Mutating an antibody against a Rhizobium DUF982 protein

The starting design is an antibody Fv that sits across loops and helices of its target, a DUF982 domain-containing protein from Rhizobium. All structures and effects on binding here are computed, not measured.

Target: MFSTGDWTFGLEIWLPGIPNPIDIRGTDEASALLAEKWPVTFGSAFERALSTCAAVLDGTMPPDSAKRALIDAAEAVGIPWMDRVYHVPSRSDVAARSSSINYSH

Starting design: VH: QVQLVQSGAEVKKPGASVKVSCKAFGYTFTDNGMHWVRQAPGQGLEWVGWINIGSGNTNYAQKFQGRVTMTRDTSISTAYMELSRLRSDDTAVYYCARGDYSDNYADIWGQGTMVTVSS VL: DIQMTQSPSSVSASVGDRVTIACRASESVINLLNWYQQRPGKAPQLLIYAASKLGSGVPSRFSGSGSGTDFTLTINSLQPEDFATYYCQQGLSLPLTFGGGTKLEIK

Predicted structure:
Amino acid sequence: MFSTGDWTFGLEIWLPGIPNPIDIRGTDEASALLAEKWPVTFGSAFERALSTCAAVLDGTMPPDSAKRALIDAAEAVGIPWMDRVYHVPSRSDVAARSSSINYSH
Amino acid sequence: QVQLVQSGAEVKKPGASVKVSCKAFGYTFTDNGMHWVRQAPGQGLEWVGWINIGSGNTNYAQKFQGRVTMTRDTSISTAYMELSRLRSDDTAVYYCARGDYSDNYADIWGQGTMVTVSS
Amino acid sequence: DIQMTQSPSSVSASVGDRVTIACRASESVINLLNWYQQRPGKAPQLLIYAASKLGSGVPSRFSGSGSGTDFTLTINSLQPEDFATYYCQQGLSLPLTFGGGTKLEIK
Repeated sequence: MFSTGDWTFGLEIWLPGIPNPIDIRGTDEASALLAEKWPVTFGSAFERALSTCAAVLDGTMPPDSAKRALIDAAEAVGIPWMDRVYHVPSRSDVAARSSSINYSH
Repeated sequence: QVQLVQSGAEVKKPGASVKVSCKAFGYTFTDNGMHWVRQAPGQGLEWVGWINIGSGNTNYAQKFQGRVTMTRDTSISTAYMELSRLRSDDTAVYYCARGDYSDNYADIWGQGTMVTVSS
Repeated sequence: DIQMTQSPSSVSASVGDRVTIACRASESVINLLNWYQQRPGKAPQLLIYAASKLGSGVPSRFSGSGSGTDFTLTINSLQPEDFATYYCQQGLSLPLTFGGGTKLEIK
């Protein structure tokens, strides 16, 4: 059984029509965002994100699986996102440092 | 290489049912949803519904709710649309169309299946 | 449901002309507006997605613009194969809805 809570890094998402990014720290918030504010509430990527969030909350998948699925759903509709680091990496962890901006390709 | 191949034309009487098949080639069938869109002769495009090929989840336009069933058989990469209690205004070409990963547009279309409903 | 209105319903034009086609949504669809080309007797083909992005293999003489409720398809330097019917389609919400179509005819 997997943990149901923490993502390794948080996520910032820029929804259409909302000027400030939405900070998502874990699977509960991801599930709520998908259910309540997602601009497109259908499609394979959207449904996989919802089902992955449910599986993580049931403890049958690792928490970062929900983060990956939310990112995939964002990229499918061109929603910008960025990793958010809640802990400052040490200076020796430069290779582990997340990029500050990701573009869908 | 990527293509959708539909079953042949059908002629039906009012009250009957029709089942149209759509076989997918050249891509991972379960990665994309499938839209069904119809076009009556000389008319525009009308969305009938959509199926998530991976999960089997469906969504139908309200006017078809209760008369349409969309299914798939992933072992043969084939989607199906069945329309029951046919009436003359169901006469149309029926297309299957592969959704993108978001399924908000269709990038590959089948050749269409003419369904004629006449007494 | 989001209603899509296209104008004009038909256009007569010559090879080499520039044509614009308008599409209006009854409410904002953000940039989730797509365009299809349908040649007579053929299935539709994707031209433009996300308001302005060209579909695979689509010539650069096609371009799309707009956001929110008002969108335009532009065809520069018409070719003989461009005489077809064009449909816009919103991808924001189900049911997916199409414009009534614009038939582009040879003058």

The prefixes H: and L: mark the binder's heavy and light chains, and residues without a prefix belong to the target. Numbering is sequential along each chain.

The light chain covers target loops, with L:I30 against P16, L:L92 against P39, and L:L94 and L:L96 against F42. The heavy chain supplies the polar contacts. H:D103 and the backbone of H:G33 hydrogen-bond to S44, while H:N52 and H:N57 bond to E47, about one helical turn along. H:W50 rests on G43 and E47, the backbone of H:Y101 pairs with that of A45, and H:S102 lies against A76. Each new design is made from, and compared with, the best so far, called the template.

The first design carries H:S55P and H:N57S, and its predicted interaction with the target is essentially unaffected. Both sit in CDR-H2. Proline only grazes E47, as the old serine does, and H:S57 takes over the asparagine's hydrogen bond to E47. S44 loses its bond to H:G33 but gains contact with H:N52 and a bond to the H:Y101 backbone, which may even things out.

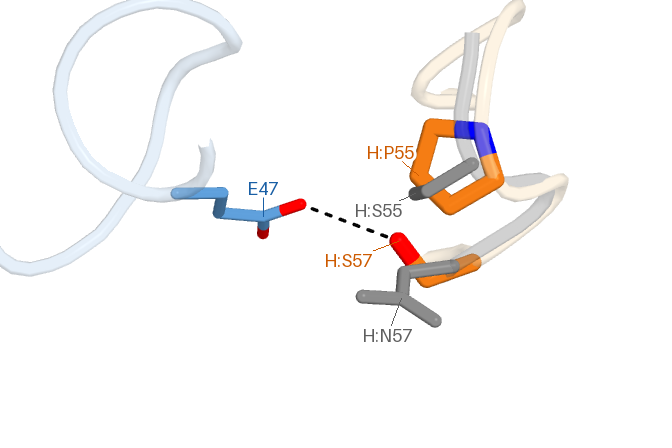
H:N57S and H:S55P beside E47, with old side chains in gray, new ones in orange and target residues in blue. Throughout, dashed lines are the polar contacts of just the one model drawn; only those that persist from model to model count as bonds in the text.

For the design with H:S102I and H:D103Q, predicted affinity is far lower than the template's. In the template these CDR-H3 residues lie against A76 and G43, and the aspartate bonds to both the backbone and the side chain of S44. The mutant cannot be placed reliably on the target. A longer, neutral glutamine may fail to reproduce those bonds, though the bulkier isoleucine could also be responsible.

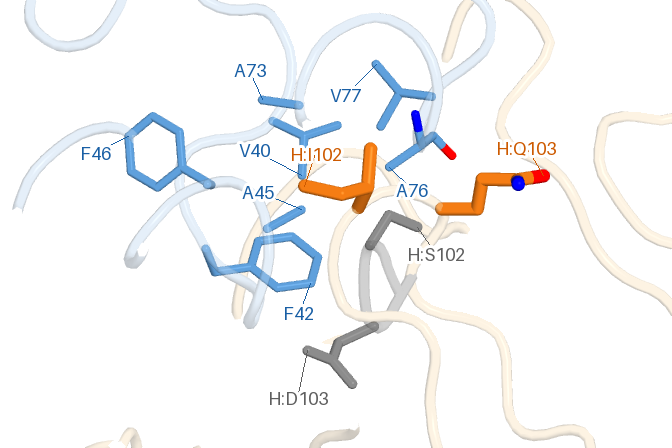
H:S102I and H:D103Q laid onto the template's pose, with V40, F42, A45, F46, A73, A76 and V77.

Given H:N57A and L:L94I, the binder is expected to bind much less readily. No dependable pose emerges. Alanine cannot make the asparagine's hydrogen bond to E47, and isoleucine branches closer to the backbone than the leucine that meets F42, so either change could matter.

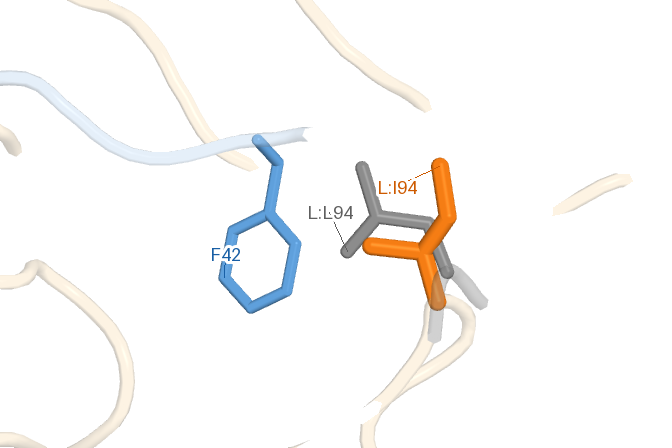
L:L94I beside the target's F42.

With H:N52S and L:L94P, the modelled complex stays about as strong as before. Serine preserves the hydrogen bond to E47, H:S55 gains one to the same glutamate, and proline still lies against F42. Each replacement seems able to do its predecessor's job, and the template is unchanged.

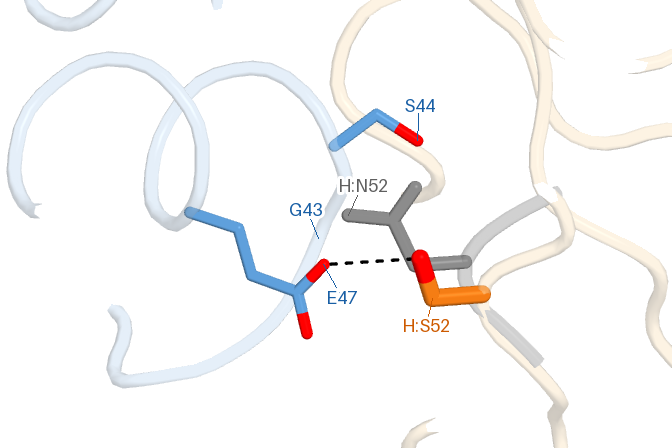
H:N52S with G43, S44 and E47.

Next is the binder carrying H:N104Y and L:L92W, which is predicted to underperform the template by a wide margin. The original asparagine only brushes F42 and V77, and the leucine rests on P39. The mutant's placement is uncertain, but large rings in CDR-H3 and CDR-L3 plausibly crowd this part of the target.

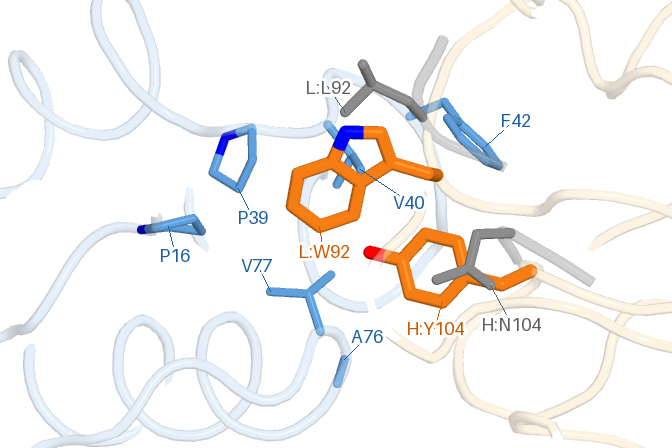
H:N104Y and L:L92W among P16, P39, V40, F42, A76 and V77.

If H:S102T and L:S93T were made, binding would be expected to suffer. In the template, H:S102 lies against A76 and L:S93 hardly reaches F42. Each threonine adds just a methyl group, yet the design has no reliable pose. Tight space near A76 is one possibility, though the contacts do not settle it.

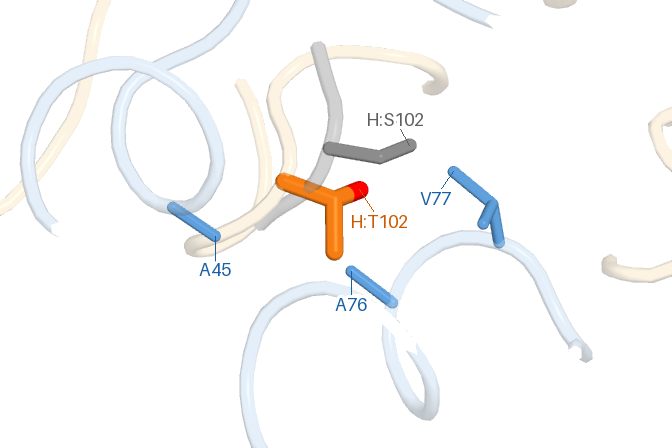
H:S102T with A45, A76 and V77.

The predicted interaction between the target and the design with H:W50N and H:N104W suffers greatly. The pair removes the broad ring covering G43 and E47 and puts one where asparagine only skims F42 and V77. Without a trustworthy pose, lost packing and new crowding are both reasonable guesses.

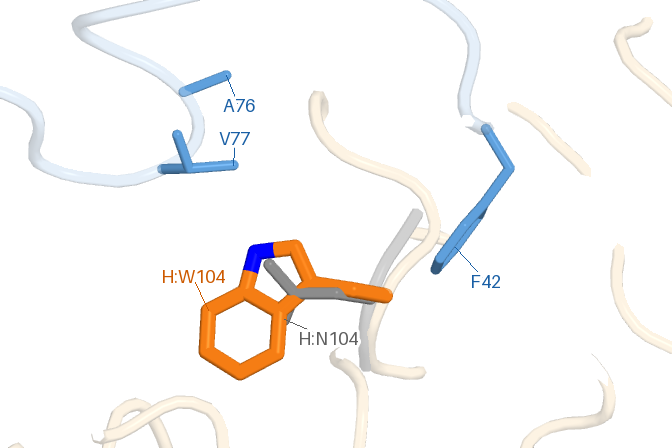
H:N104W laid onto the template's pose, with F42, A76 and V77.

The design with H:W50E and L:S93F has a far lower computed affinity than the template, and its position on the target is unresolved. Glutamate gives up the tryptophan's surface and may repel E47, while phenylalanine adds bulk near F42. Both replacements of H:W50 fare badly, which suggests that its ring matters, although neither is tested alone.

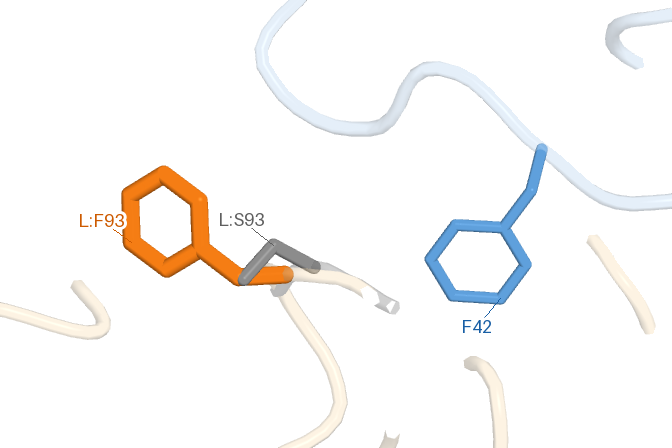
L:S93F laid onto the template's pose, beside F42.

Carrying H:N104T alone, the binder is predicted to bind much more readily. Where asparagine makes only glancing contact with F42 and V77, threonine settles against V40, and nearby H:S102 gains a hydrogen bond to the backbone of A76. A compact side chain with a methyl group appears to suit the nonpolar valine, in a space that may be too small for tyrosine or tryptophan. This design becomes the template.

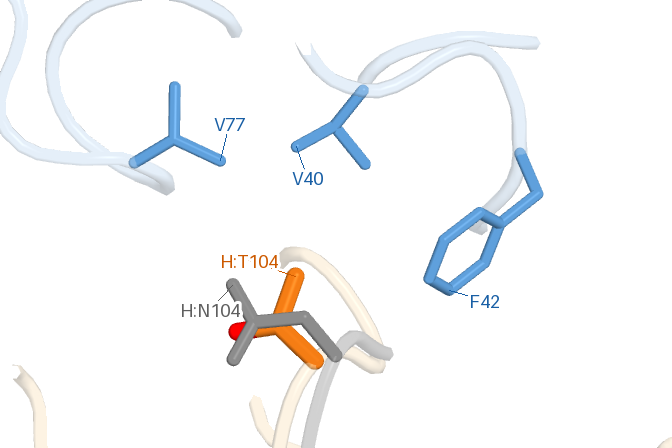
H:N104T with V40, F42 and V77.

Owing to H:N57Y and L:S93M, the modelled complex weakens. Tyrosine loses the asparagine's hydrogen bond and scarcely reaches E47, while methionine, like serine, stays at the fringe of F42. H:T104 also loses its packing against V40. These losses probably account for the decline, and neither mutation is kept.

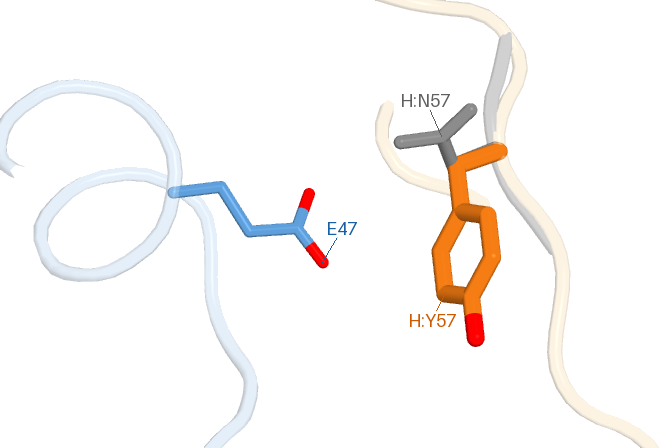
H:N57Y beside the target's E47.

The binder carrying H:S55I roughly matches the template in predicted binding. Isoleucine makes no more of E47 than serine or proline does, so nonpolar bulk of this size seems to add nothing here. The template keeps its serine.

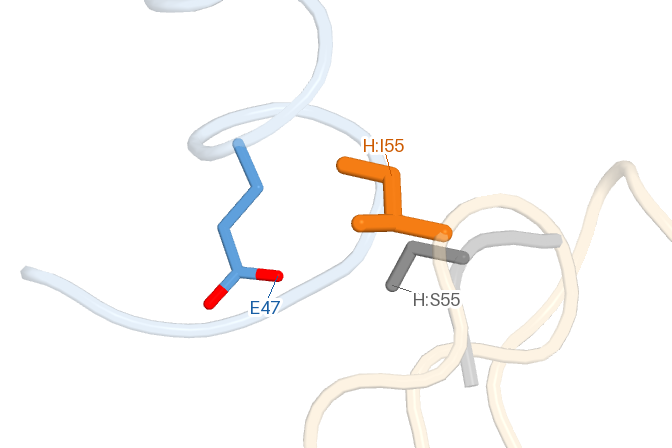
H:S55I beside the target's E47.

If H:G33N and H:N57L were introduced, predicted binding would be severely compromised. The design finds no convincing pose. The glycine in CDR-H1 bonds to S44 through its backbone, an approach that may leave no room for a side chain. Leucine, meanwhile, has no polar group to replace the asparagine's bond to E47.

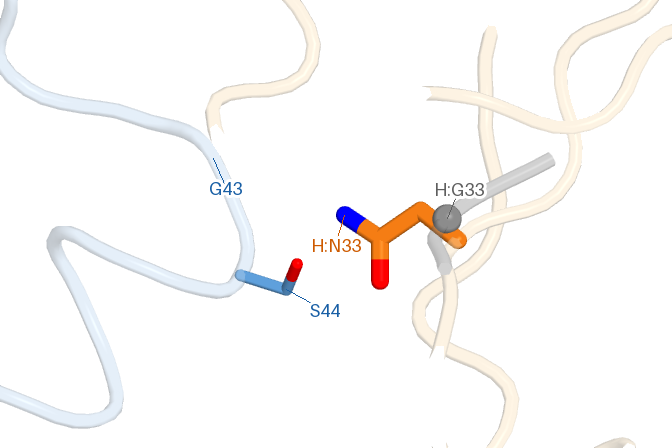
H:G33N with G43 and S44.

The computed interaction between the target and the L:S93I design is about the same as the template's, and the mutation is not kept. Isoleucine remains as marginal to F42 as serine. This tolerance hints that H:N57Y is the costlier partner in the earlier pairing with L:S93M, though methionine need not behave like isoleucine.

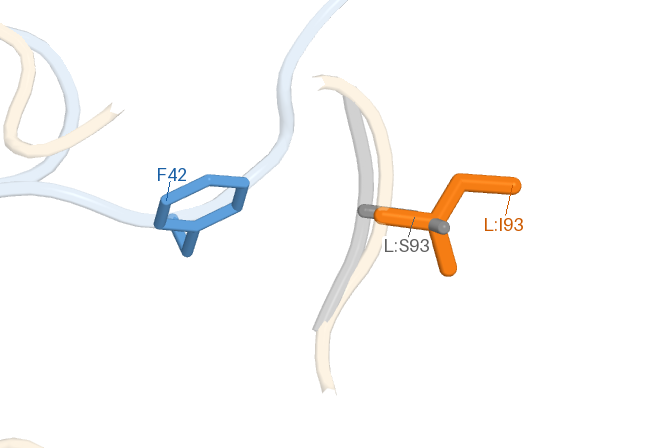
L:S93I beside the target's F42.

For the design with H:S55Y and H:Y101K, predicted affinity is higher than the template's. H:Y55 lies along E47, R48 and S51 and hydrogen-bonds to S51, covering helical surface that serine, proline and isoleucine largely miss. H:K101 keeps the backbone bond to A45 but gives up the old tyrosine's packing against A45, R48 and A76 and its bond to R48. The packing of H:T104 against V40 goes too. The new ring plausibly outweighs these losses, but the mutations are not tested separately. Both enter the template.

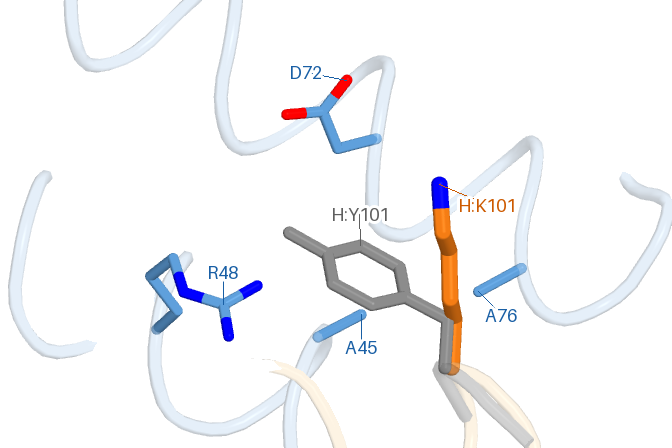
H:Y101K with A45, R48, D72 and A76.

With H:N57R and L:L92R added, the binder is expected to bind more readily. H:R57 lies against E47 and replaces a neutral hydrogen bond with a salt bridge. L:L92, which in this template only skirts P39, V40 and F42, becomes an arginine that hydrogen-bonds to the P39 backbone. L:I30 also gains contact with P39, while H:Y55 loses its bond to S51. Arginine suits both a carboxylate and a backbone carbonyl, so either mutation could drive the gain, and both are carried forward.

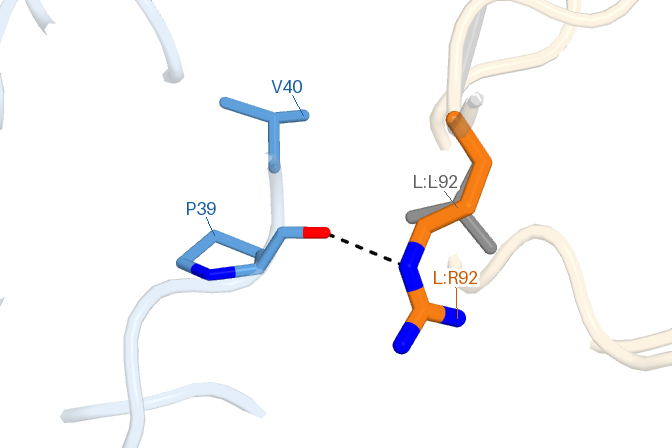
L:L92R with P39 and V40.

Owing to H:D103A and L:L94Y, the predicted complex weakens sharply, and no reliable pose remains. Alanine cannot make the aspartate's side-chain bonds to S44, and tyrosine may be too large for the place leucine occupies against F42. As with H:D103Q, a second mutation clouds the cause, but both results point toward a need for the aspartate.

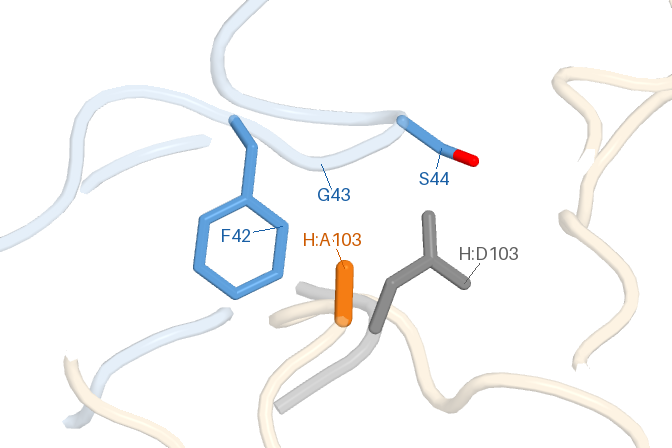
H:D103A laid onto the template's pose, with F42, G43 and S44.

The best design overall carries H:S55Y, H:N57R, H:Y101K, H:N104T and L:L92R. It is predicted to bind far better than the starting design, and its interface is modelled with confidence.

Final design: VH: QVQLVQSGAEVKKPGASVKVSCKAFGYTFTDNGMHWVRQAPGQGLEWVGWINIGYGRTNYAQKFQGRVTMTRDTSISTAYMELSRLRSDDTAVYYCARGDKSDTYADIWGQGTMVTVSS VL: DIQMTQSPSSVSASVGDRVTIACRASESVINLLNWYQQRPGKAPQLLIYAASKLGSGVPSRFSGSGSGTDFTLTINSLQPEDFATYYCQQGRSLPLTFGGGTKLEIK

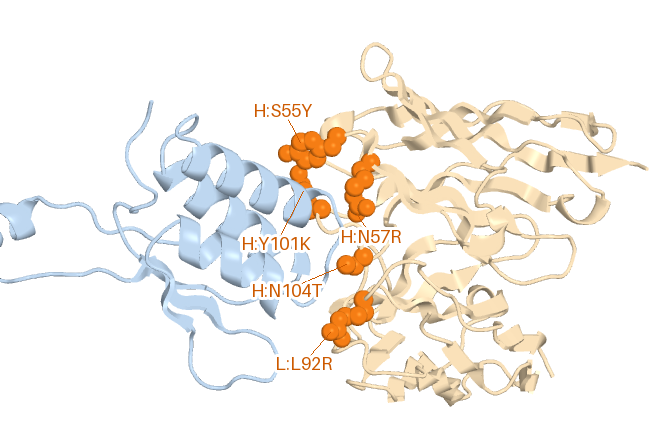
The whole final complex, with the target in pale blue, the binder in pale orange and side chains that differ from the start as orange spheres.

The predictions favor a binder that holds S44, A45 and E47 with polar contacts and packs around them. At S44, that means keeping H:D103 and the small H:G33, with the ring of H:W50 over neighboring G43. A45 is held through the backbone of H:101, whether that residue is tyrosine or lysine. E47 favors hydrogen-bond donors: asparagine or serine serves at H:52 and H:57, and the best design has a positively charged arginine at H:57, with a tyrosine at H:55 lying along the helix.

Toward V40 and A76, the predictions favor small side chains, namely serine at H:102 and threonine at H:104, the only gain traced to a single mutation. On the target's loops they favor a modest nonpolar residue at L:94 for F42, leucine or proline, and a long donor at L:92 for the P39 backbone, with L:I30 packed alongside. L:93 appears to contribute little. The changes to avoid, inferred from paired mutations, are large rings at H:104, branched side chains at H:102, residues at H:57 that give up the bond to E47, and the loss of H:G33, H:W50 or H:D103.